Engineer: The target is the DUF448 domain-containing protein from the Terrabacteria group, and the binder is an 81-residue minibinder. What makes this site hard?

Analyst: It mixes demands. Arginines and lysines give it strong positive charge, yet a phenylalanine and several small polar residues sit close by. A binder has to answer charge, grease and hydrogen-bonding groups within one small footprint. No laboratory affinity measurement supports anything said here about binding; the verdicts, like the structures, are computed.

Engineer: Here are the two chains, each numbered from its first residue.
Target: MDEQKIIRKCTACSKELSRDKLIKITVNNQKEVEIMPDSKFFGRSAYICKDIDCIEKAFKKGRIFKILKIKQDETLKEKIRAVLEN
Starting binder: MEKMIEELKQNQSLKTARRQVKKLRRMRRKLLKKMGSSDIGRSFLSDLEVMVDGLENADSDEMVKNIIQSLIDLMENMLAQ

Backbone model:
């Protein structure tokens, strides 16, 4: 099974990395957002490196909100940064 | 659409997910021409798009199975219309 070698592209830097090295943000069809969701929460997704520079770049000029097709949410960046701090 | 439902029932793994995404997107494009003008049709096609995006981004066999069940439910409900 090749599931553990899933490669995704970072929204900010466009590097292709193993999925486990990226932060996944998902929006479901009810416009709810989950960071690093489990298998029951699915929908439109974006991936960001576990790196503060990539997180900042993803939020510059509202880039992440355009990719996920959601409204501005001032709290989302800090929720994502919290993943870096464990 | 019944043929797609049967194929989804038989192929619920990450290994087959990319192929299923391609087939579902082809189906969606064809259906957009036939039903894209009605409110019910647009709602169906919008939900279908989000679920197919989820399938493309699935990270495990378990996630694929959950998404495919939602796809089957969506399509069976539309056929019952």
């Amino acid at each position: 099974m090749d599931e553990q070698k899933i490669i995704r592209k970072c929204t900010a830097c466009s590097k292709e990395l193993s999925r486990d090295k990226l932060i996944k943000i998902t929006v479901n069809n009810q416009k709810e957002v989950e960071i690093m969701p489990d298998s029951k929460f699915f929908g439109r997704s974006a991936y960001i490196c576990k790196d503060i520079d990539c997180i900042e770049k993803a939020f510059k000029k509202g880039r992440i909100f355009k990719i996920l097709k959601i409204k501005q949410d001032e709290t989302l960046k800090e929720k994502i940064r919290a993943v870096l701090e464990n | 659409m019944e043929k797609m439902i049967e194929e989804l029932k038989q192929n619920q793994s990450l290994k087959t997910a990319r192929r299923q995404v391609k087939k579902l997107r082809r189906m969606r494009r064809k259906l957009l021409k036939k039903m894209g003008s009605s409110d019910i049709g647009r709602s169906f096609l919008s939900d279908l798009e989000v679920m197919v995006d989820g399938l493309e981004n699935a990270d495990s066999d378990e996630m694929v199975k959950n998404i495919i069940q939602s796809l089957i439910d969506l399509m069976e409900n539309m056929l019952a219309q």

Analyst: In the starting model, the binder uses helix 3, helix 4 and the loop between them. Asp53 on helix 3 pairs with target Arg44. Asp59 in the loop pairs with target Arg8 and Lys24. On helix 4, Glu62, Met63 and Asn66 meet target Ser39, while Ile67 and Ser70 lie against target Phe42.

Engineer: Step one makes two replacements in helix 2, K15R and R18A. What do they do?

Analyst: Binding is predicted to improve, so both are carried forward. Neither Lys15 nor Arg18 has a steady contact with the target, and neither do Arg15 and Ala18, so the contacts don't explain the gain. K15R keeps its positive charge and R18A removes one, which may ease repulsion from a basic target. That is only an inference, and the two effects can't be separated.

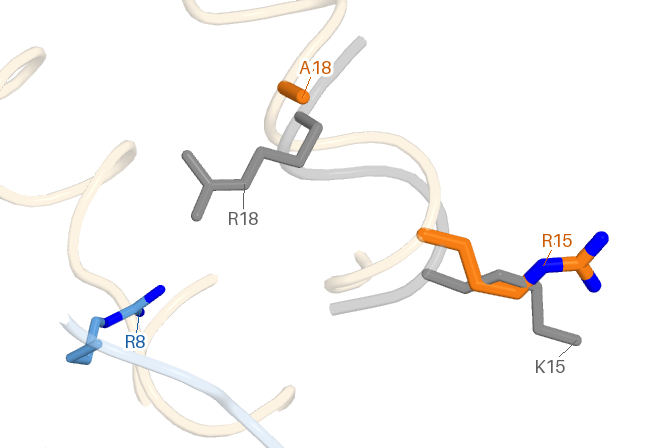
Close-up of K15R and R18A near target Arg8, with the old side chains gray, the new ones orange and the target blue. In every panel, a dashed line is a polar contact in that particular model; the description keeps to bonds found in a majority of the models.

Engineer: Step two is M51N, on helix 3. How does the predicted affinity change?

Analyst: It falls, and the best design so far stays as it was. Met51 only grazes target Asn29 and Phe42, and Asn51 does the same. The differences are nearby: Val50 loses its contact with target Asn28, Asp53 no longer packs against Arg44, and a backbone hydrogen bond between binder Gly54 and target Gly43 disappears. A likely reason is that a polar amide suits the edge of Phe42 less well than a nonpolar chain.

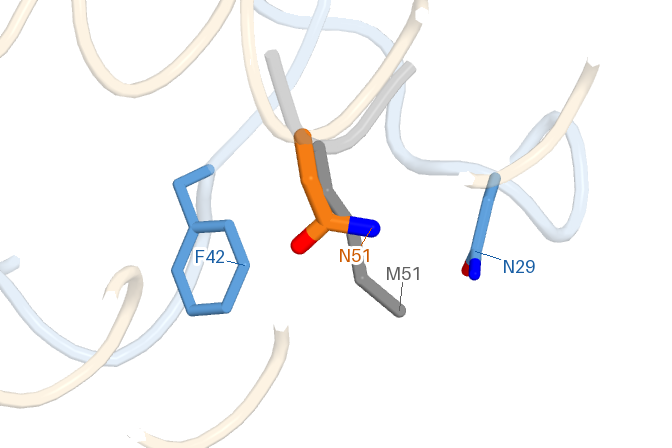
Close-up of M51N beside target Asn29 and Phe42.

Engineer: Step three pairs K22M in helix 2 with D59N in the loop. Does the variant match the best design so far?

Analyst: It is predicted to fall far short, so neither replacement is kept. Lys22 has no steady contact with the target. Asp59 has salt bridges to target Arg8 and Lys24 and lies against Arg19. The variant has no dependable modelled pose, so there are no new contacts to read. Asn59 has no negative charge to offer those basic residues, which may matter, but this pair doesn't show which replacement does the harm.

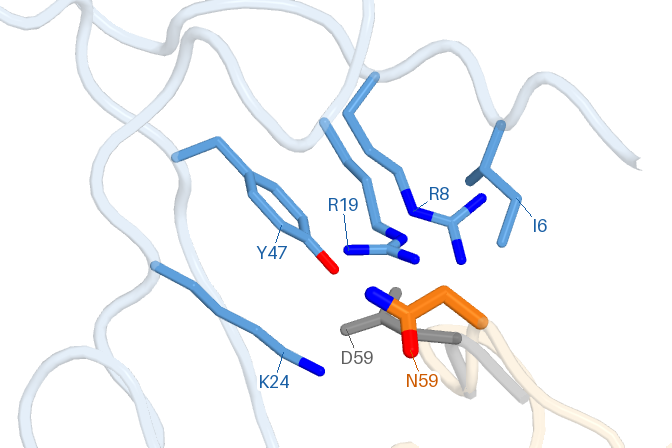
Close-up of D59N, laid onto the earlier design's pose, with target Ile6, Arg8, Arg19, Lys24 and Tyr47.

Engineer: Step four is M63F, on helix 4. What happens to binding?

Analyst: It is expected to suffer badly, and Met63 stays. Met63 packs against target Ser39. With Phe63 the prediction doesn't settle on a reliable pose, so the replacement contacts are unknown. Phenylalanine is nonpolar too, so greasiness alone is not enough here; its bulky, rigid ring may fit poorly where a flexible chain sat.

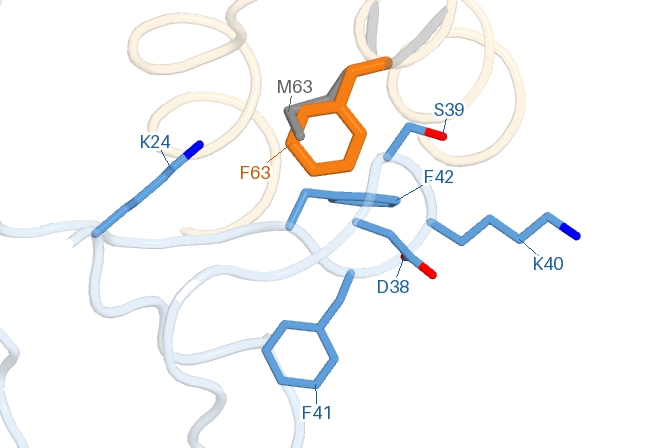
Close-up of M63F, laid onto the earlier design's pose, with target Lys24, Asp38, Ser39, Lys40, Phe41 and Phe42.

Engineer: Step five is I67V, further along helix 4. Which way does the predicted affinity go?

Analyst: It rises by a large margin, and Val67 joins the best design so far. Ile67 packs against target Phe42, and so does Val67. The backbone hydrogen bond between binder Gly54 and target Gly43 is lost, so the contact list doesn't account for the gain. Valine is slightly smaller and still nonpolar, so it may sit against the ring with less crowding.

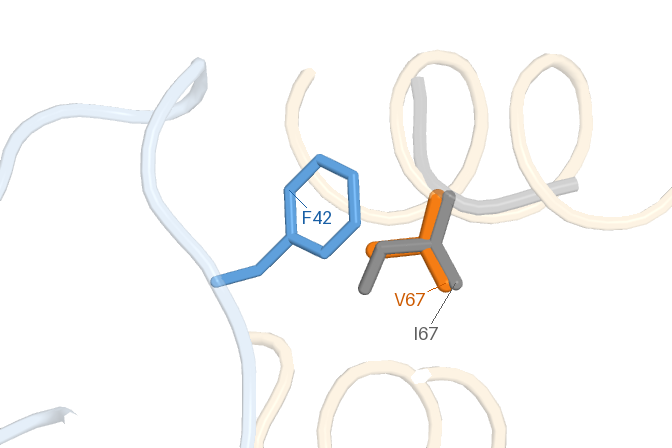
Close-up of I67V against target Phe42.

Engineer: Step six tries M51N again, now with Val67 in place. Does it keep up with the best design so far?

Analyst: It is predicted to fall short, so Met51 stays. Met51 now only brushes target Asn29, while Asn51 brushes both Asn29 and Phe42. Elsewhere, binder Ser60 loses its contact with target Glu3. The extra touch on Phe42 brings no predicted benefit, which again fits a polar side chain being a poor neighbour for that ring.

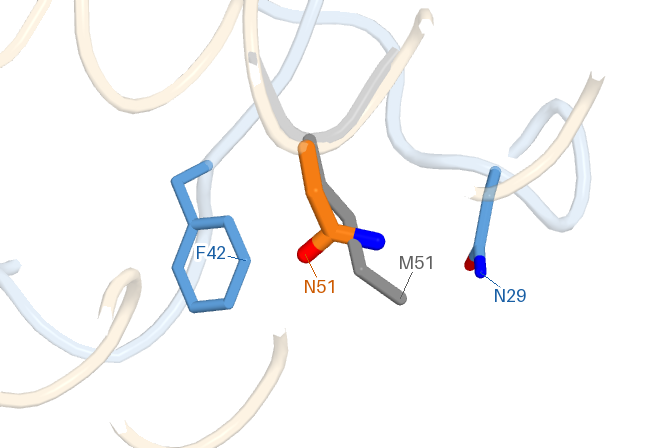
Close-up of M51N beside target Asn29 and Phe42, in the design carrying Val67.

Engineer: Step seven combines D59N in the loop with S70A on helix 4. What is the effect?

Analyst: Binding is predicted to suffer badly, and both replacements are dropped. In the best design so far, Asp59 forms salt bridges with target Arg8, Arg19 and Lys24, and Ser70 rests on Phe42. The variant's pose can't be trusted, so its contacts can't be compared. Losing the negative charge at 59 is a plausible cause, but S70A changes at the same time and could contribute.

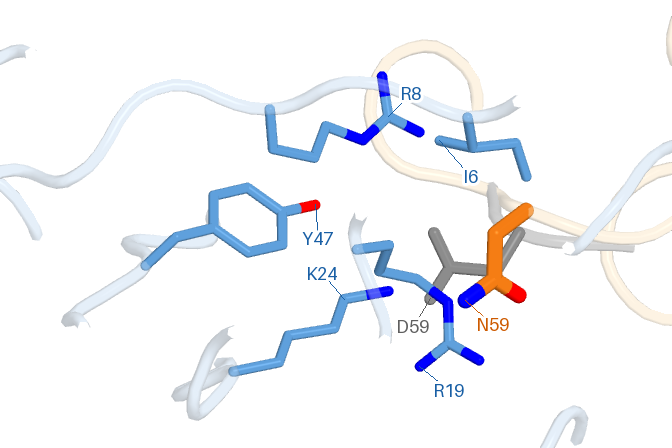
Close-up of D59N, laid onto the earlier design's pose, with target Ile6, Arg8, Arg19, Lys24 and Tyr47.

Engineer: Step eight puts D59S together with V67I. How does the predicted affinity respond?

Analyst: It falls sharply, and the best design so far is unchanged. Serine can't supply the negative charge that Asp59 presents to the three basic target residues. V67I, meanwhile, reverses the replacement that helped in step five, so it probably carries a cost of its own. With no reliable pose for the variant, the loss can't be divided between them.

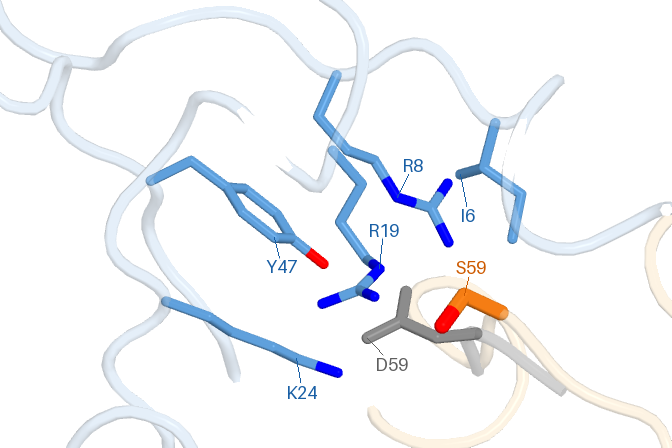
Close-up of D59S, laid onto the earlier design's pose, with target Ile6, Arg8, Arg19, Lys24 and Tyr47.

Engineer: Step nine joins M51N to D59N. Where does that land?

Analyst: Far short of the best design so far, by prediction, so neither is kept. M51N has already been tried alone on this same design, with a smaller predicted loss. The larger drop therefore points to D59N, acting alone or together with M51N. The model gives no trustworthy pose, but removing the charge that faces Arg8, Arg19 and Lys24 is a reasonable explanation.

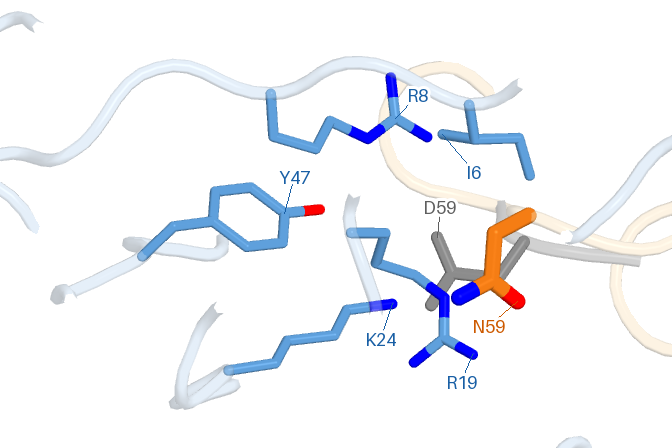
Close-up of D59N, laid onto the earlier design's pose, with target Ile6, Arg8, Arg19, Lys24 and Tyr47.

Engineer: Step ten is D59N by itself. What does it show?

Analyst: Binding is predicted to suffer badly from this single replacement, so Asp59 stays. Here nothing else changes, and the loss belongs to D59N. Asparagine is close to aspartate in size but has no charge. Although the variant's pose is unreliable, the likeliest reason is that three basic target residues lose their negative partner.

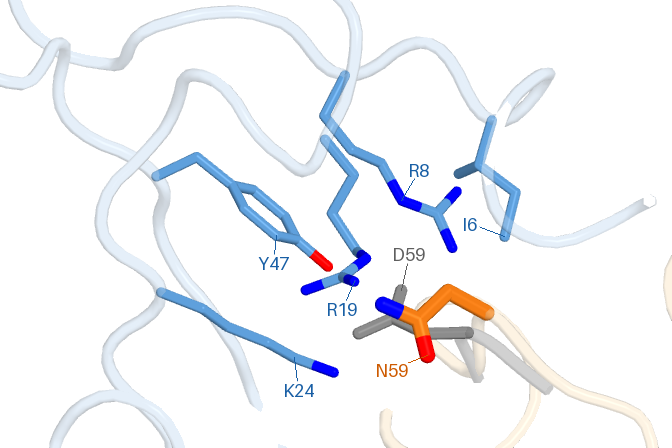
Close-up of D59N alone, laid onto the earlier design's pose, with target Ile6, Arg8, Arg19, Lys24 and Tyr47.

Engineer: Step eleven is V67L. Does the predicted affinity move?

Analyst: It falls a long way, and Val67 stays. Val67 packs against target Phe42; Leu67 comes without a dependable pose, so its contacts are unknown. Leucine is just as nonpolar but larger and differently branched. Along with the gain from I67V, this suggests that the space beside Phe42 is tight.

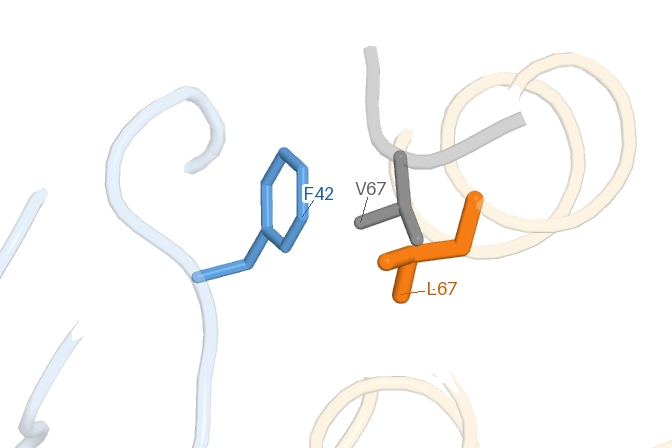
Close-up of V67L beside target Phe42.

Engineer: Step twelve pairs D59N with D73S, near the end of helix 4. Does it hold its own?

Analyst: It is predicted to fall far short, and neither replacement is carried forward. D59N alone is already expected to cause a loss of this kind, by taking away the charge facing Arg8, Arg19 and Lys24. Asp73 has no steady contact with the target. The pose is again unreliable, so any separate effect of D73S stays hidden.

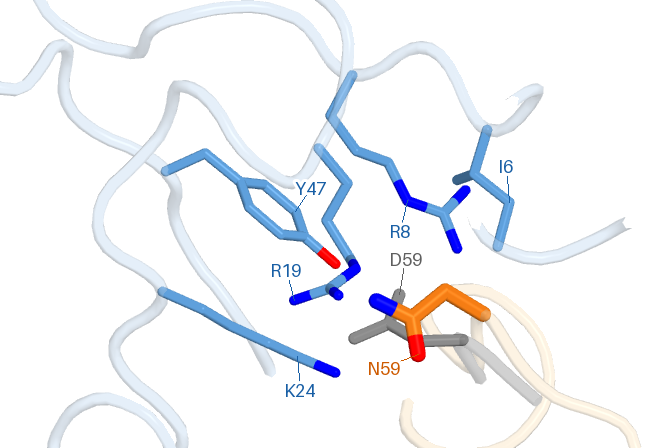
Close-up of D59N, laid onto the earlier design's pose, with target Ile6, Arg8, Arg19, Lys24 and Tyr47.

Engineer: Step thirteen is E62Q, on helix 4. What does it do to binding?

Analyst: Binding is predicted to be essentially unaltered, so the best design so far keeps Glu62. Glu62 hydrogen-bonds to target Ser39 and packs against it; Gln62 keeps the packing but not the hydrogen bond. Ser39 is uncharged, so a negative charge at 62 probably isn't essential.

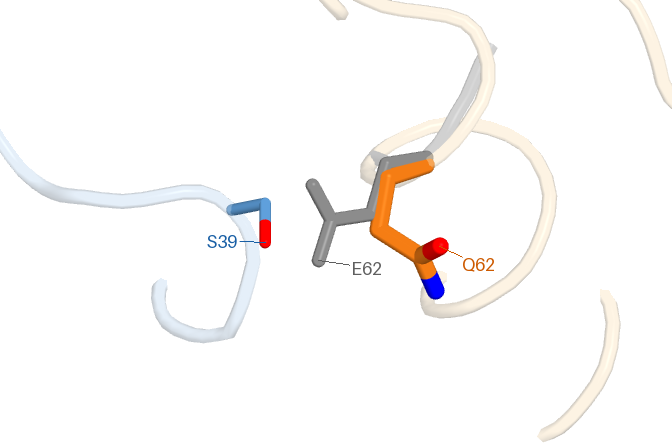
Close-up of E62Q beside target Ser39.

Engineer: Step fourteen makes V50E on helix 3 and N66D on helix 4. Which way does the predicted affinity go?

Analyst: Sharply down, and both are rejected. Val50 packs against target Asn28 and Asn29, while the side chain of Asn66 hydrogen-bonds to both the side chain and the backbone of Ser39. Both replacements put a negative charge where a neutral side chain made good contact, which may be unfavourable. There is no reliable pose, and the pair doesn't show which one matters more.

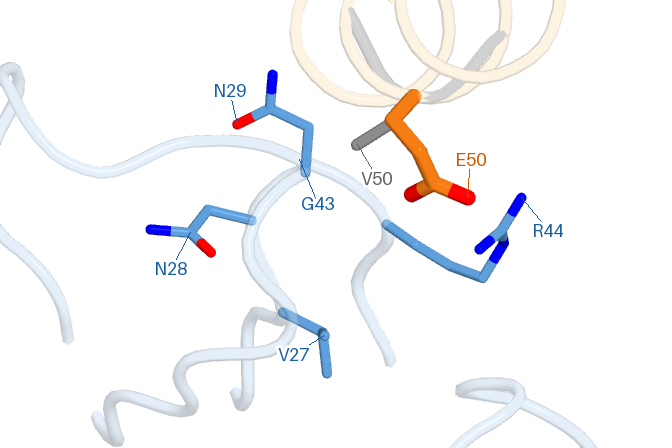
Close-up of V50E, laid onto the earlier design's pose, with target Val27, Asn28, Asn29, Gly43 and Arg44.

Engineer: Step fifteen is A58Q, in the loop just before Asp59. How does it compare?

Analyst: It is predicted to fall far short of the best design so far, so Ala58 stays. Ala58 uses its backbone to hydrogen-bond with target Arg8. Glutamine has the same backbone group, so the trouble probably lies in its longer side chain, which may not fit in this part of the loop. The variant's own pose is too uncertain to check that.

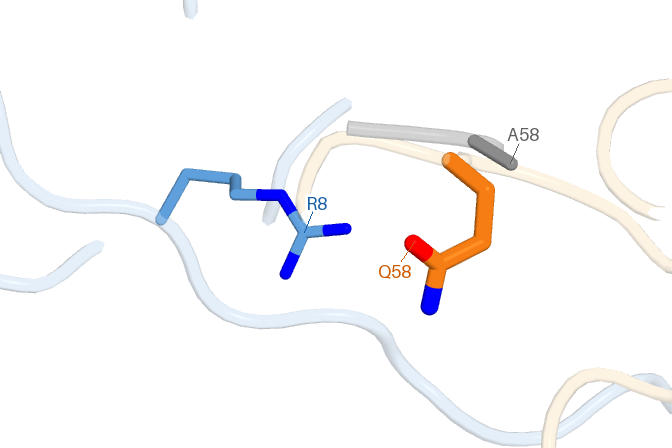
Close-up of A58Q beside target Arg8.

Engineer: Step sixteen is S37G, in a loop away from the contact surface. Is there any effect?

Analyst: Binding is predicted to stay about the same, and Ser37 is retained. Neither Ser37 nor Gly37 has a steady contact with the target, which fits the flat result. Binder Ser60 does lose its contact with target Glu3, so that touch probably counts for little on its own.

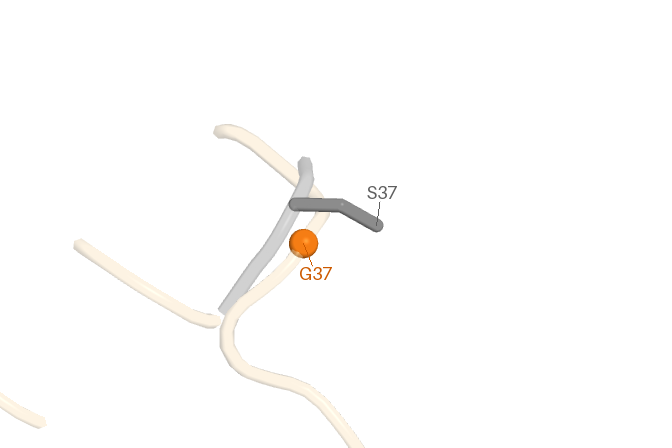
Close-up of S37G, with no target residue close enough to be drawn.

Engineer: Step seventeen is N66D alone. What becomes of the predicted affinity?

Analyst: It falls by a large margin, and Asn66 stays. Asp66 gains a salt bridge with target Lys40, and Met63 now reaches Phe42. In exchange, both hydrogen bonds from Asn66 to Ser39 disappear, Glu62 loses its contacts with Ser39, and Ser60 lets go of Glu3. The likely lesson is that one new charge pair doesn't repay the loss of the neutral amide's hydrogen bonds.

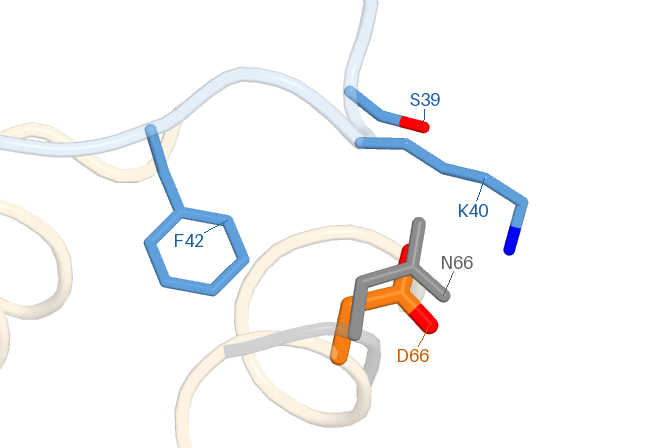
Close-up of N66D with target Ser39, Lys40 and Phe42.

Engineer: Step eighteen is M63Q. Does the variant keep pace with the best design so far?

Analyst: It is predicted to fall short, though less severely than M63F did, so Met63 stays. Gln63 still packs against Ser39 and adds hydrogen bonds to target Lys24 and to the backbone of Phe41. Binder Asn57 also hydrogen-bonds to Tyr47 through its backbone instead of its side chain. More hydrogen bonds would suggest a gain, so the contacts don't explain the loss. One possibility is that burying a polar side chain costs more than those bonds return.

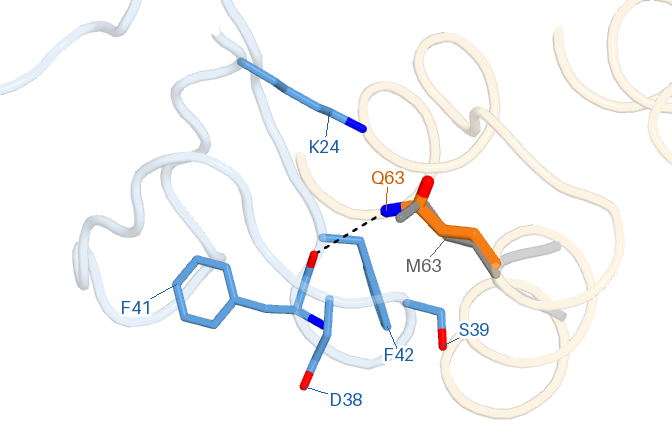
Close-up of M63Q with target Lys24, Asp38, Ser39, Phe41 and Phe42.

Engineer: Step nineteen combines E62R and V67S, both on helix 4. What is the result?

Analyst: Binding is predicted to suffer badly, and neither is kept. Arg62 still packs against Ser39 but lacks Glu62's hydrogen bond, and Ser67 still touches Phe42. Ser60 loses its contact with Glu3. Arginine adds positive charge facing a basic target, and serine puts a polar group against an aromatic ring. Either could hurt, and this pair can't separate them.

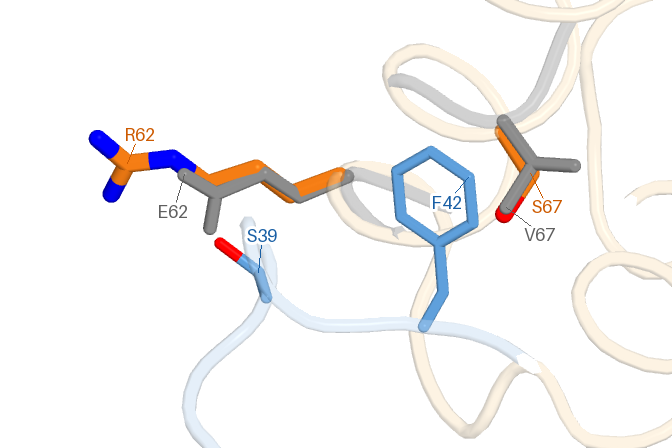
Close-up of E62R and V67S with target Ser39 and Phe42.

Engineer: Which design stands at the end?

Analyst: The design from step five, which carries K15R, R18A and I67V. It is predicted to bind far better than the starting binder.
Final binder: MEKMIEELKQNQSLRTAARQVKKLRRMRRKLLKKMGSSDIGRSFLSDLEVMVDGLENADSDEMVKNVIQSLIDLMENMLAQ

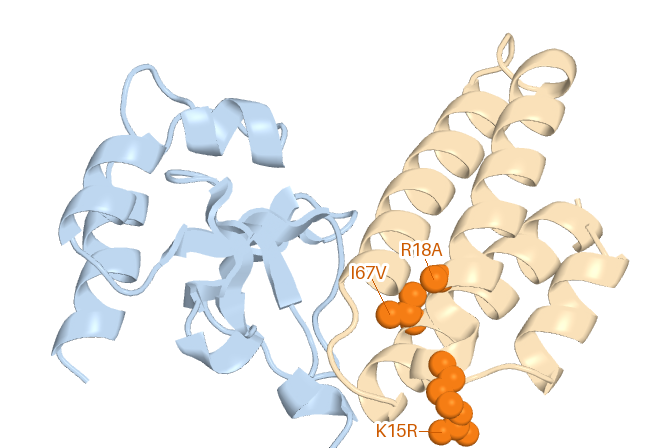
The whole final complex, with the target pale blue, the binder pale orange and the side chains that differ from the start shown as orange spheres.

Engineer: So what does this target want from a binder?

Analyst: The predictions favor a negative charge at 59 above all, because Asp59 faces target Arg8, Arg19 and Lys24. Asparagine fails there even alone; serine also did badly, but only alongside V67I. Just before it, a small residue such as Ala58 is preferred to glutamine.

On helix 4, position 66 favors a neutral amide that can hydrogen-bond with Ser39, and aspartate is a poor substitute. Position 67 favors a compact, nonpolar valine against Phe42. Isoleucine and leucine are both predicted to be worse, while serine remains unresolved because it came with E62R. Position 63 favors methionine's flexible, nonpolar chain over a rigid aromatic ring or a polar amide. Position 62 accepts glutamine, but arginine there is doubtful.

On helix 3, Met51 is preferred to asparagine despite its slight contact. Val50 packs against Asn28 and Asn29, and a negative charge there is suspect, though V50E was tried only with N66D. Glu49 and Asp53 both pair with Arg44 in the final model; neither was varied, so keeping them acidic is sensible but untested.

Away from the interface, K15R and R18A help as a pair for reasons the contacts don't show, and position 37 tolerates glycine. The main things to avoid are losing the acid at 59, adding bulk at 58 or 67, and trading Asn66's hydrogen bonds for a new charge.